The target is a putative nucleotidyltransferase from Thermodesulfobacteriota.

Target sequence: MIFVHLLKHINLPQKTISQLIEIFSAYPEIEKVIVFGSRAMGNEKPGSDIDLAISGLKVTSELVEKIHNYLEEETLFPYFFDCLHFETLTNPDLRNHILEYGKILYHRG

Starting nanobody, numbered sequentially along the chain: QVQLQESGGGLVQPGGSLRLSCAASGTTLSINKNGWYRQAPGKERELVASITSSGRTNYAESVEGRFTISRDNVKNTLYLQMNSLKPEDTAMYYCRDFRSDSWGQGTQVTVSS

All structures and binding changes here are computed predictions, not laboratory measurements.

Q: In the binder's CDR2, Asn58 hydrogen-bonds to the backbone of target Glu73 and Thr75 and lies against Glu74, Thr75 and Leu76. Does Asn58→Tyr strengthen predicted binding?

A: No, predicted binding gets far weaker, and the mutant cannot be placed reliably. A large ring probably cannot reproduce the short amide's fit against the target backbone. The starting design remains the baseline.

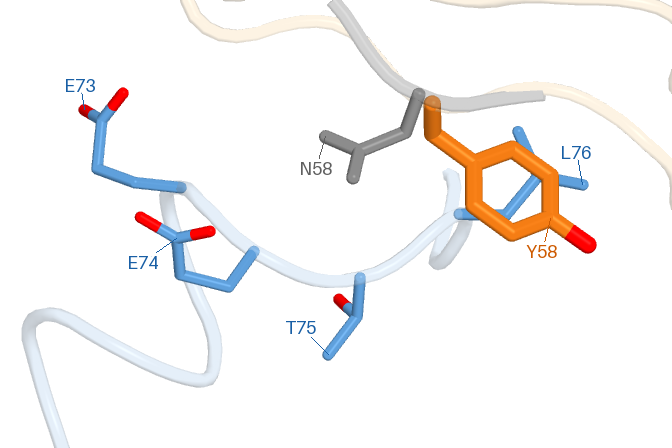
Asn58→Tyr overlaid on the earlier pose by target Glu73 to Leu76, with the old side chain gray, the new one orange and target residues blue. Only one of the repeated predictions is pictured each time, with dashes for its possible hydrogen bonds; some don't hold up in repeat predictions, and the text doesn't count them.

Q: Does Asn58→Ser, at the same backbone-bonding position, make a better or a worse predicted binder?

A: A worse one. Serine keeps the Thr75 bond and touches Thr75 and Leu76, but loses Glu73 and Glu74. Binder Lys33 also loses its salt bridge to target Glu72 and its bonds to the Glu72 and Tyr79 backbone. Serine seems too short to bridge both sites, which may loosen the wider interface.

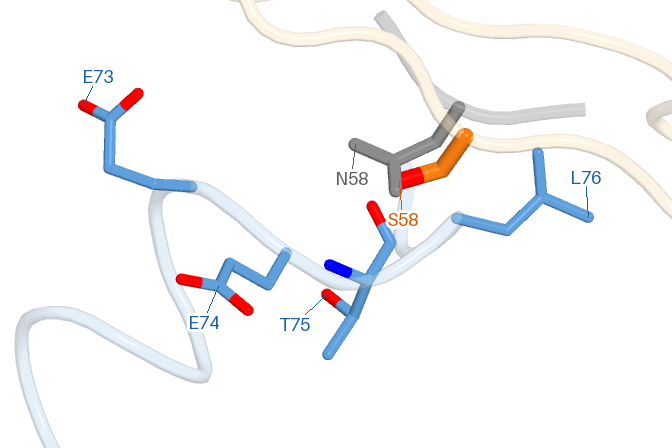
Asn58→Ser beside target Glu73 to Leu76.

Q: In the binder's CDR3, Asp101 rests against Pro46 in a target loop. Is predicted binding worse or better with Asp101→Asn?

A: Worse, and the mutant's placement is uncertain. The change removes a charge while keeping nearly the same shape, and the lone proline contact does not explain the loss.

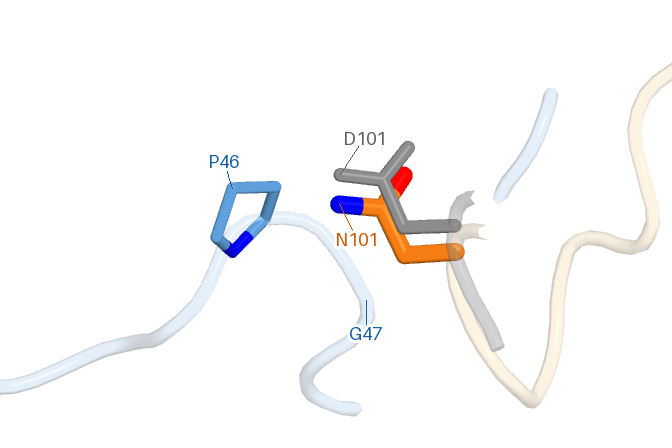
Asp101→Asn near target Pro46 and Gly47.

Q: Binder Arg96, in CDR3, only grazes target Pro78. How does Arg96→Tyr fare against the baseline in the prediction?

A: It fares far worse, with no dependable binding arrangement. So faint a contact hardly accounts for this. Perhaps a flexible, positive side chain supports CDR3 in a way a rigid ring cannot.

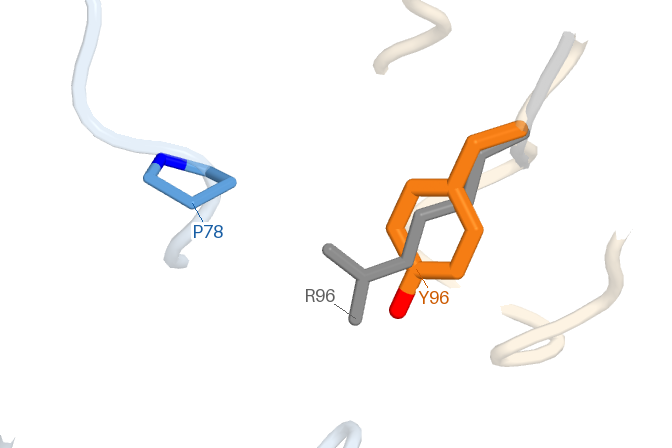
Arg96→Tyr overlaid on the earlier pose near target Pro78.

Q: Binder Arg56, in CDR2, lies against target Glu73 and Glu74 and forms a salt bridge with Glu74. Does Arg56→Asn strengthen predicted binding?

A: Yes, it does, and this mutant becomes the baseline. Asn56 gives up those contacts and hydrogen-bonds to Glu73, at the end of a target helix, joining binder Thr52 and Ser54. A compact donor may be worth more here than a salt bridge from a long, mobile side chain.

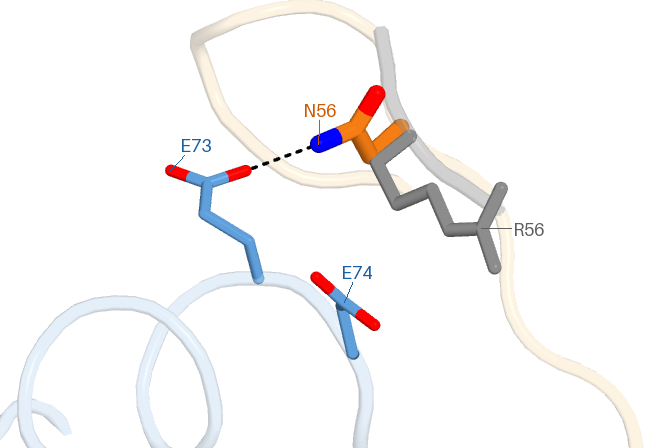
Arg56→Asn beside target Glu73 and Glu74.

Q: Binder Asn58 still bonds to the backbone of target Glu73 and Thr75. Is the binder expected to be better or worse with Asn58→His?

A: Much worse, and no trustworthy complex emerges. Histidine can donate and accept hydrogen bonds, but its ring probably presents those groups in the wrong places.

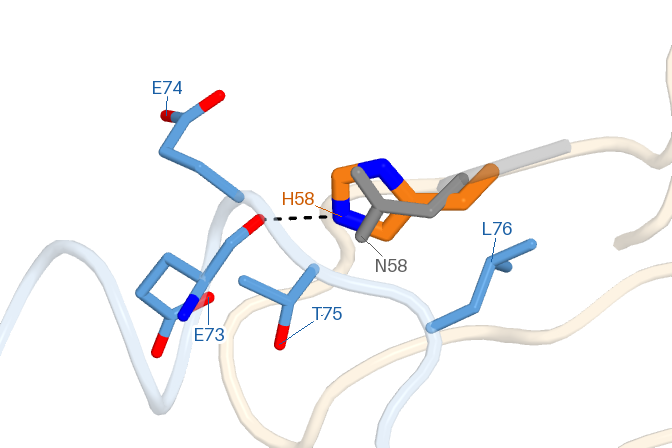
Asn58→His beside target Glu73 to Leu76.

Q: Binder Asn58 also nestles against target Glu74, Thr75 and Leu76. Is modelled binding worse or better with Asn58→Phe?

A: Far worse, again without a reliable placement. Phenylalanine might suit a leucine neighbor, but it adds bulk and has no side-chain hydrogen bonds to offer the backbone.

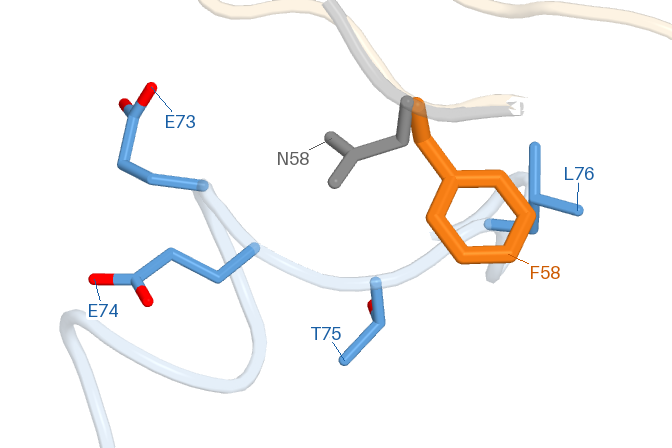
Asn58→Phe overlaid on the earlier pose by target Glu73 to Leu76.

Q: In the binder's CDR2, Ser50 brushes target Thr75 and Leu76, while Thr52 touches and hydrogen-bonds to Glu73. How is a mutant with both Ser50→Asp and Thr52→Ile predicted to compare with the baseline?

A: It fares far worse, and its position on the target is unresolved. Isoleucine lacks the hydroxyl for bonding to Glu73, and aspartate brings negative charge toward an acidic stretch. Either could be responsible, since the changes come together.

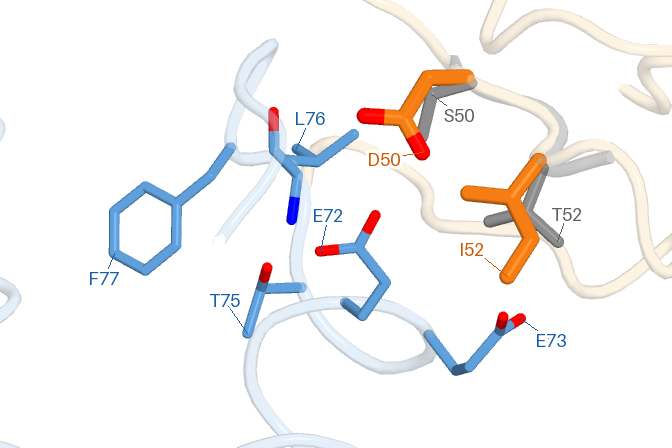
Ser50→Asp and Thr52→Ile overlaid on the earlier pose by target Glu72, Glu73, Thr75, Leu76 and Phe77.

Q: Binder Phe98, in CDR3, sits against target Pro78. Does Phe98→Gly strengthen computed binding?

A: No, computed binding gets much weaker, with no convincing complex. Aromatic rings stack well on proline, so glycine probably removes a valuable surface, and it may also make CDR3 floppier.

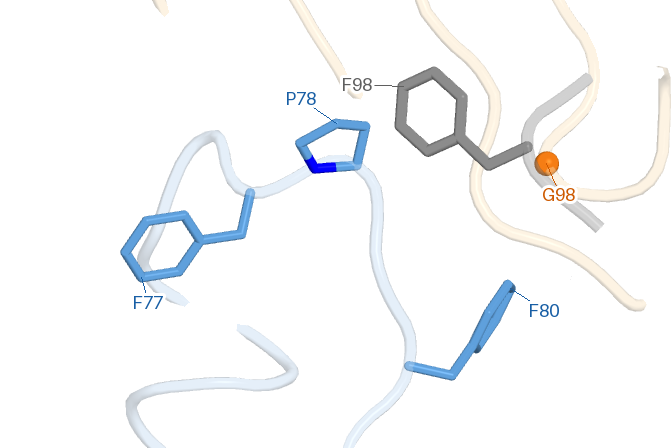
Phe98→Gly overlaid on the earlier pose by target Phe77, Pro78 and Phe80.

Q: Does Phe98→Leu, at that same contact with target Pro78, give a better or a worse predicted binder?

A: A far worse one, although leucine touches Pro78, Tyr79 and Phe80. Elsewhere, binder Leu47 loses target Pro78, Asn58 loses Leu76, and Arg99 loses its bond to the Gly47 backbone. A branched side chain seems to seat the binder differently from a flat ring, so being hydrophobic is apparently not enough.

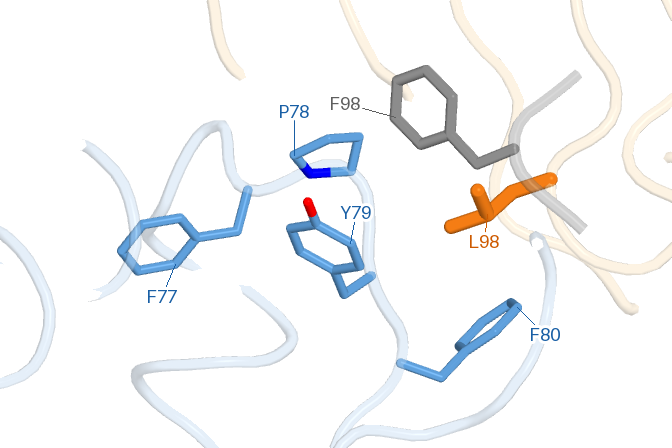
Phe98→Leu beside target Phe77 to Phe80.

Q: Is predicted binding worse or better with Asn58→Gly, at the binder position that bonds to the backbone of target Glu73 and Thr75?

A: Far worse, and the binder finds no dependable position. Glycine cannot crowd anything, so bulk alone does not explain the losses here. All the replacements point to a need for the amide's particular reach and bonding.

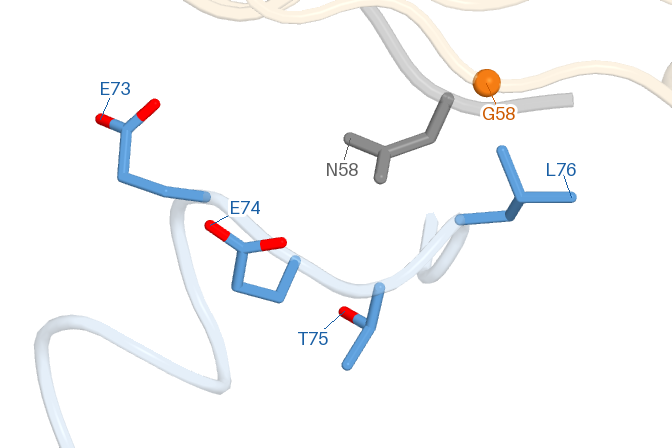
Asn58→Gly beside target Glu73 to Leu76.

Q: Binder Tyr59, in CDR2, makes only glancing contact with target Leu76. How does Tyr59→Arg fare against the baseline in the prediction?

A: It fares better and is carried forward alongside Asn56. Arg59 also just skims Leu76, while binder Phe98 gains contact with Phe80 on a target strand. The benefit may be indirect, through a small shift in seating or added positive charge near an acidic surface.

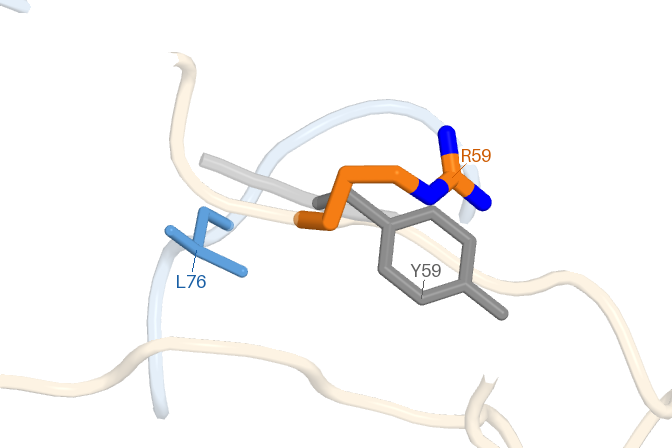
Tyr59→Arg near target Leu76.

Q: Binder Phe98 now lies against both Pro78 and Phe80 of the target. Does Phe98→Arg strengthen predicted binding?

A: No, it is predicted to be much weaker, and the placement is unreliable. A flexible, charged side chain is probably a poor substitute for a ring on this nonpolar patch.

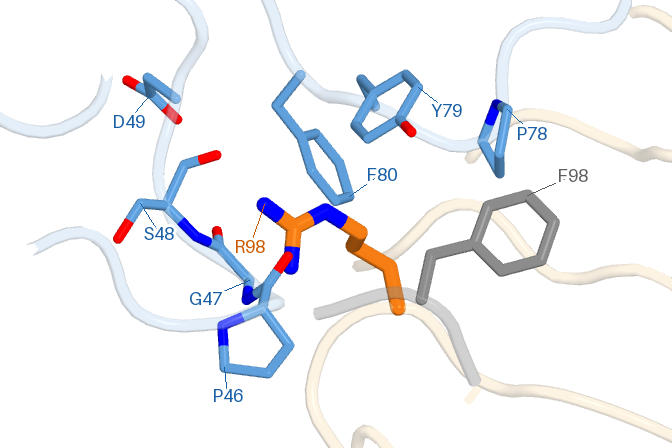
Phe98→Arg overlaid on the earlier pose by target Pro46 to Asp49 and Pro78 to Phe80.

Q: Binder Ser50 lightly touches target Thr75 and Leu76. Does Ser50→Trp make a better or a worse binder in the model?

A: A much worse one, with no credible arrangement on the target. There is probably too little room for tryptophan, so a light contact need not signal an empty pocket.

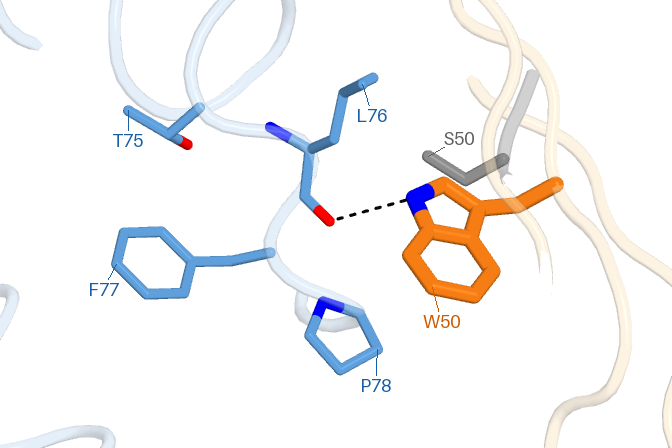
Ser50→Trp beside target Thr75 to Pro78.

Q: Binder Arg96 sits at the fringe of target Pro78. Is predicted binding worse or better with Arg96→Lys?

A: Neither; it is about the same, and the baseline keeps arginine. Lys96 makes no lasting target contact, while binder Arg99 gains a contact with target Gly47. That lysine is tolerated and tyrosine is not suggests that charge or flexibility matters more here than touching Pro78.

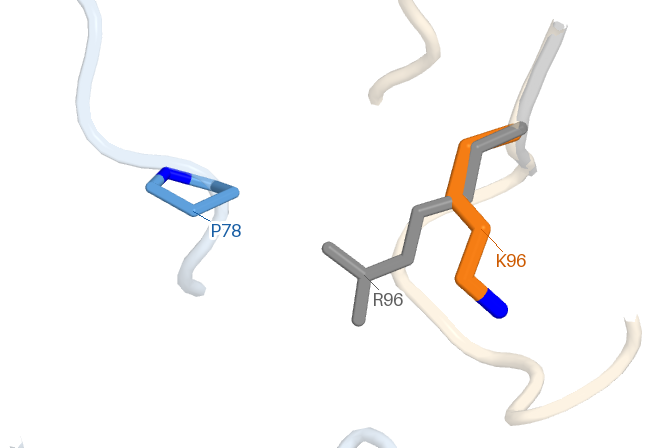
Arg96→Lys near target Pro78.

Q: In the binder's CDR3, Ser100 has no persistent target contact and Asp101 rests against target Pro46. How are Ser100→Tyr and Asp101→Ser together predicted to fare against the baseline?

A: They fare better, and both are kept. Tyr100 likewise stays clear of the target and Ser101 still touches Pro46, so contacts do not explain the gain, and neither change can be credited alone. Despite the earlier result with asparagine, position 101 need not be negative, at least beside Tyr100.

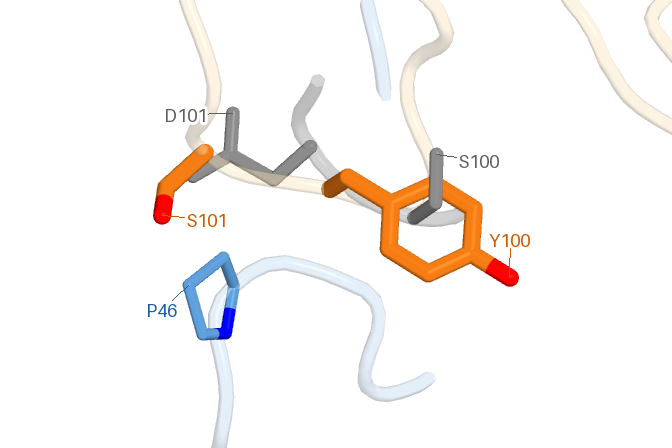
Ser100→Tyr and Asp101→Ser near target Pro46.

The best design overall carries Arg56→Asn, Tyr59→Arg, Ser100→Tyr and Asp101→Ser. It is predicted to bind far better than the starting nanobody, with a confidently modelled interface.

Final sequence: QVQLQESGGGLVQPGGSLRLSCAASGTTLSINKNGWYRQAPGKERELVASITSSGNTNRAESVEGRFTISRDNVKNTLYLQMNSLKPEDTAMYYCRDFRYSSWGQGTQVTVSS

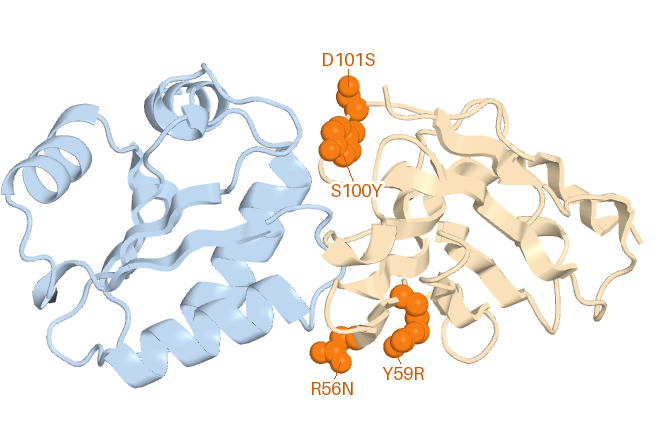
The final complex, with the target pale blue, the binder pale orange and the changed side chains as orange spheres.

Against this target, the predictions favor compact polar side chains along Glu73 to Leu76. Binder Asn58 bonds to the backbone there, and no replacement tried matches it. Binder Thr52, Ser54 and Asn56 converge on target Glu73, with asparagine preferred to arginine at 56. On target Pro78 and Phe80, the predictions favor the aromatic ring of binder Phe98, while framework Leu47 covers target Leu76 and Pro78.

Two positive binder residues, never changed here, complete the modelled interface. Lys33 in CDR1 pairs with target Glu72 and bonds to the Glu72 and Tyr79 backbone. Arg99 pairs with target Asp49 and bonds to the Gly47 backbone. At the margins, the predictions favor binder Arg59, Tyr100 together with Ser101, and arginine or lysine at 96.

They disfavor rings or shortened side chains at binder position 58, glycine, leucine or arginine at 98, tryptophan at 50, tyrosine at 96, Asp50 combined with Ile52, and Asp101→Asn on its own.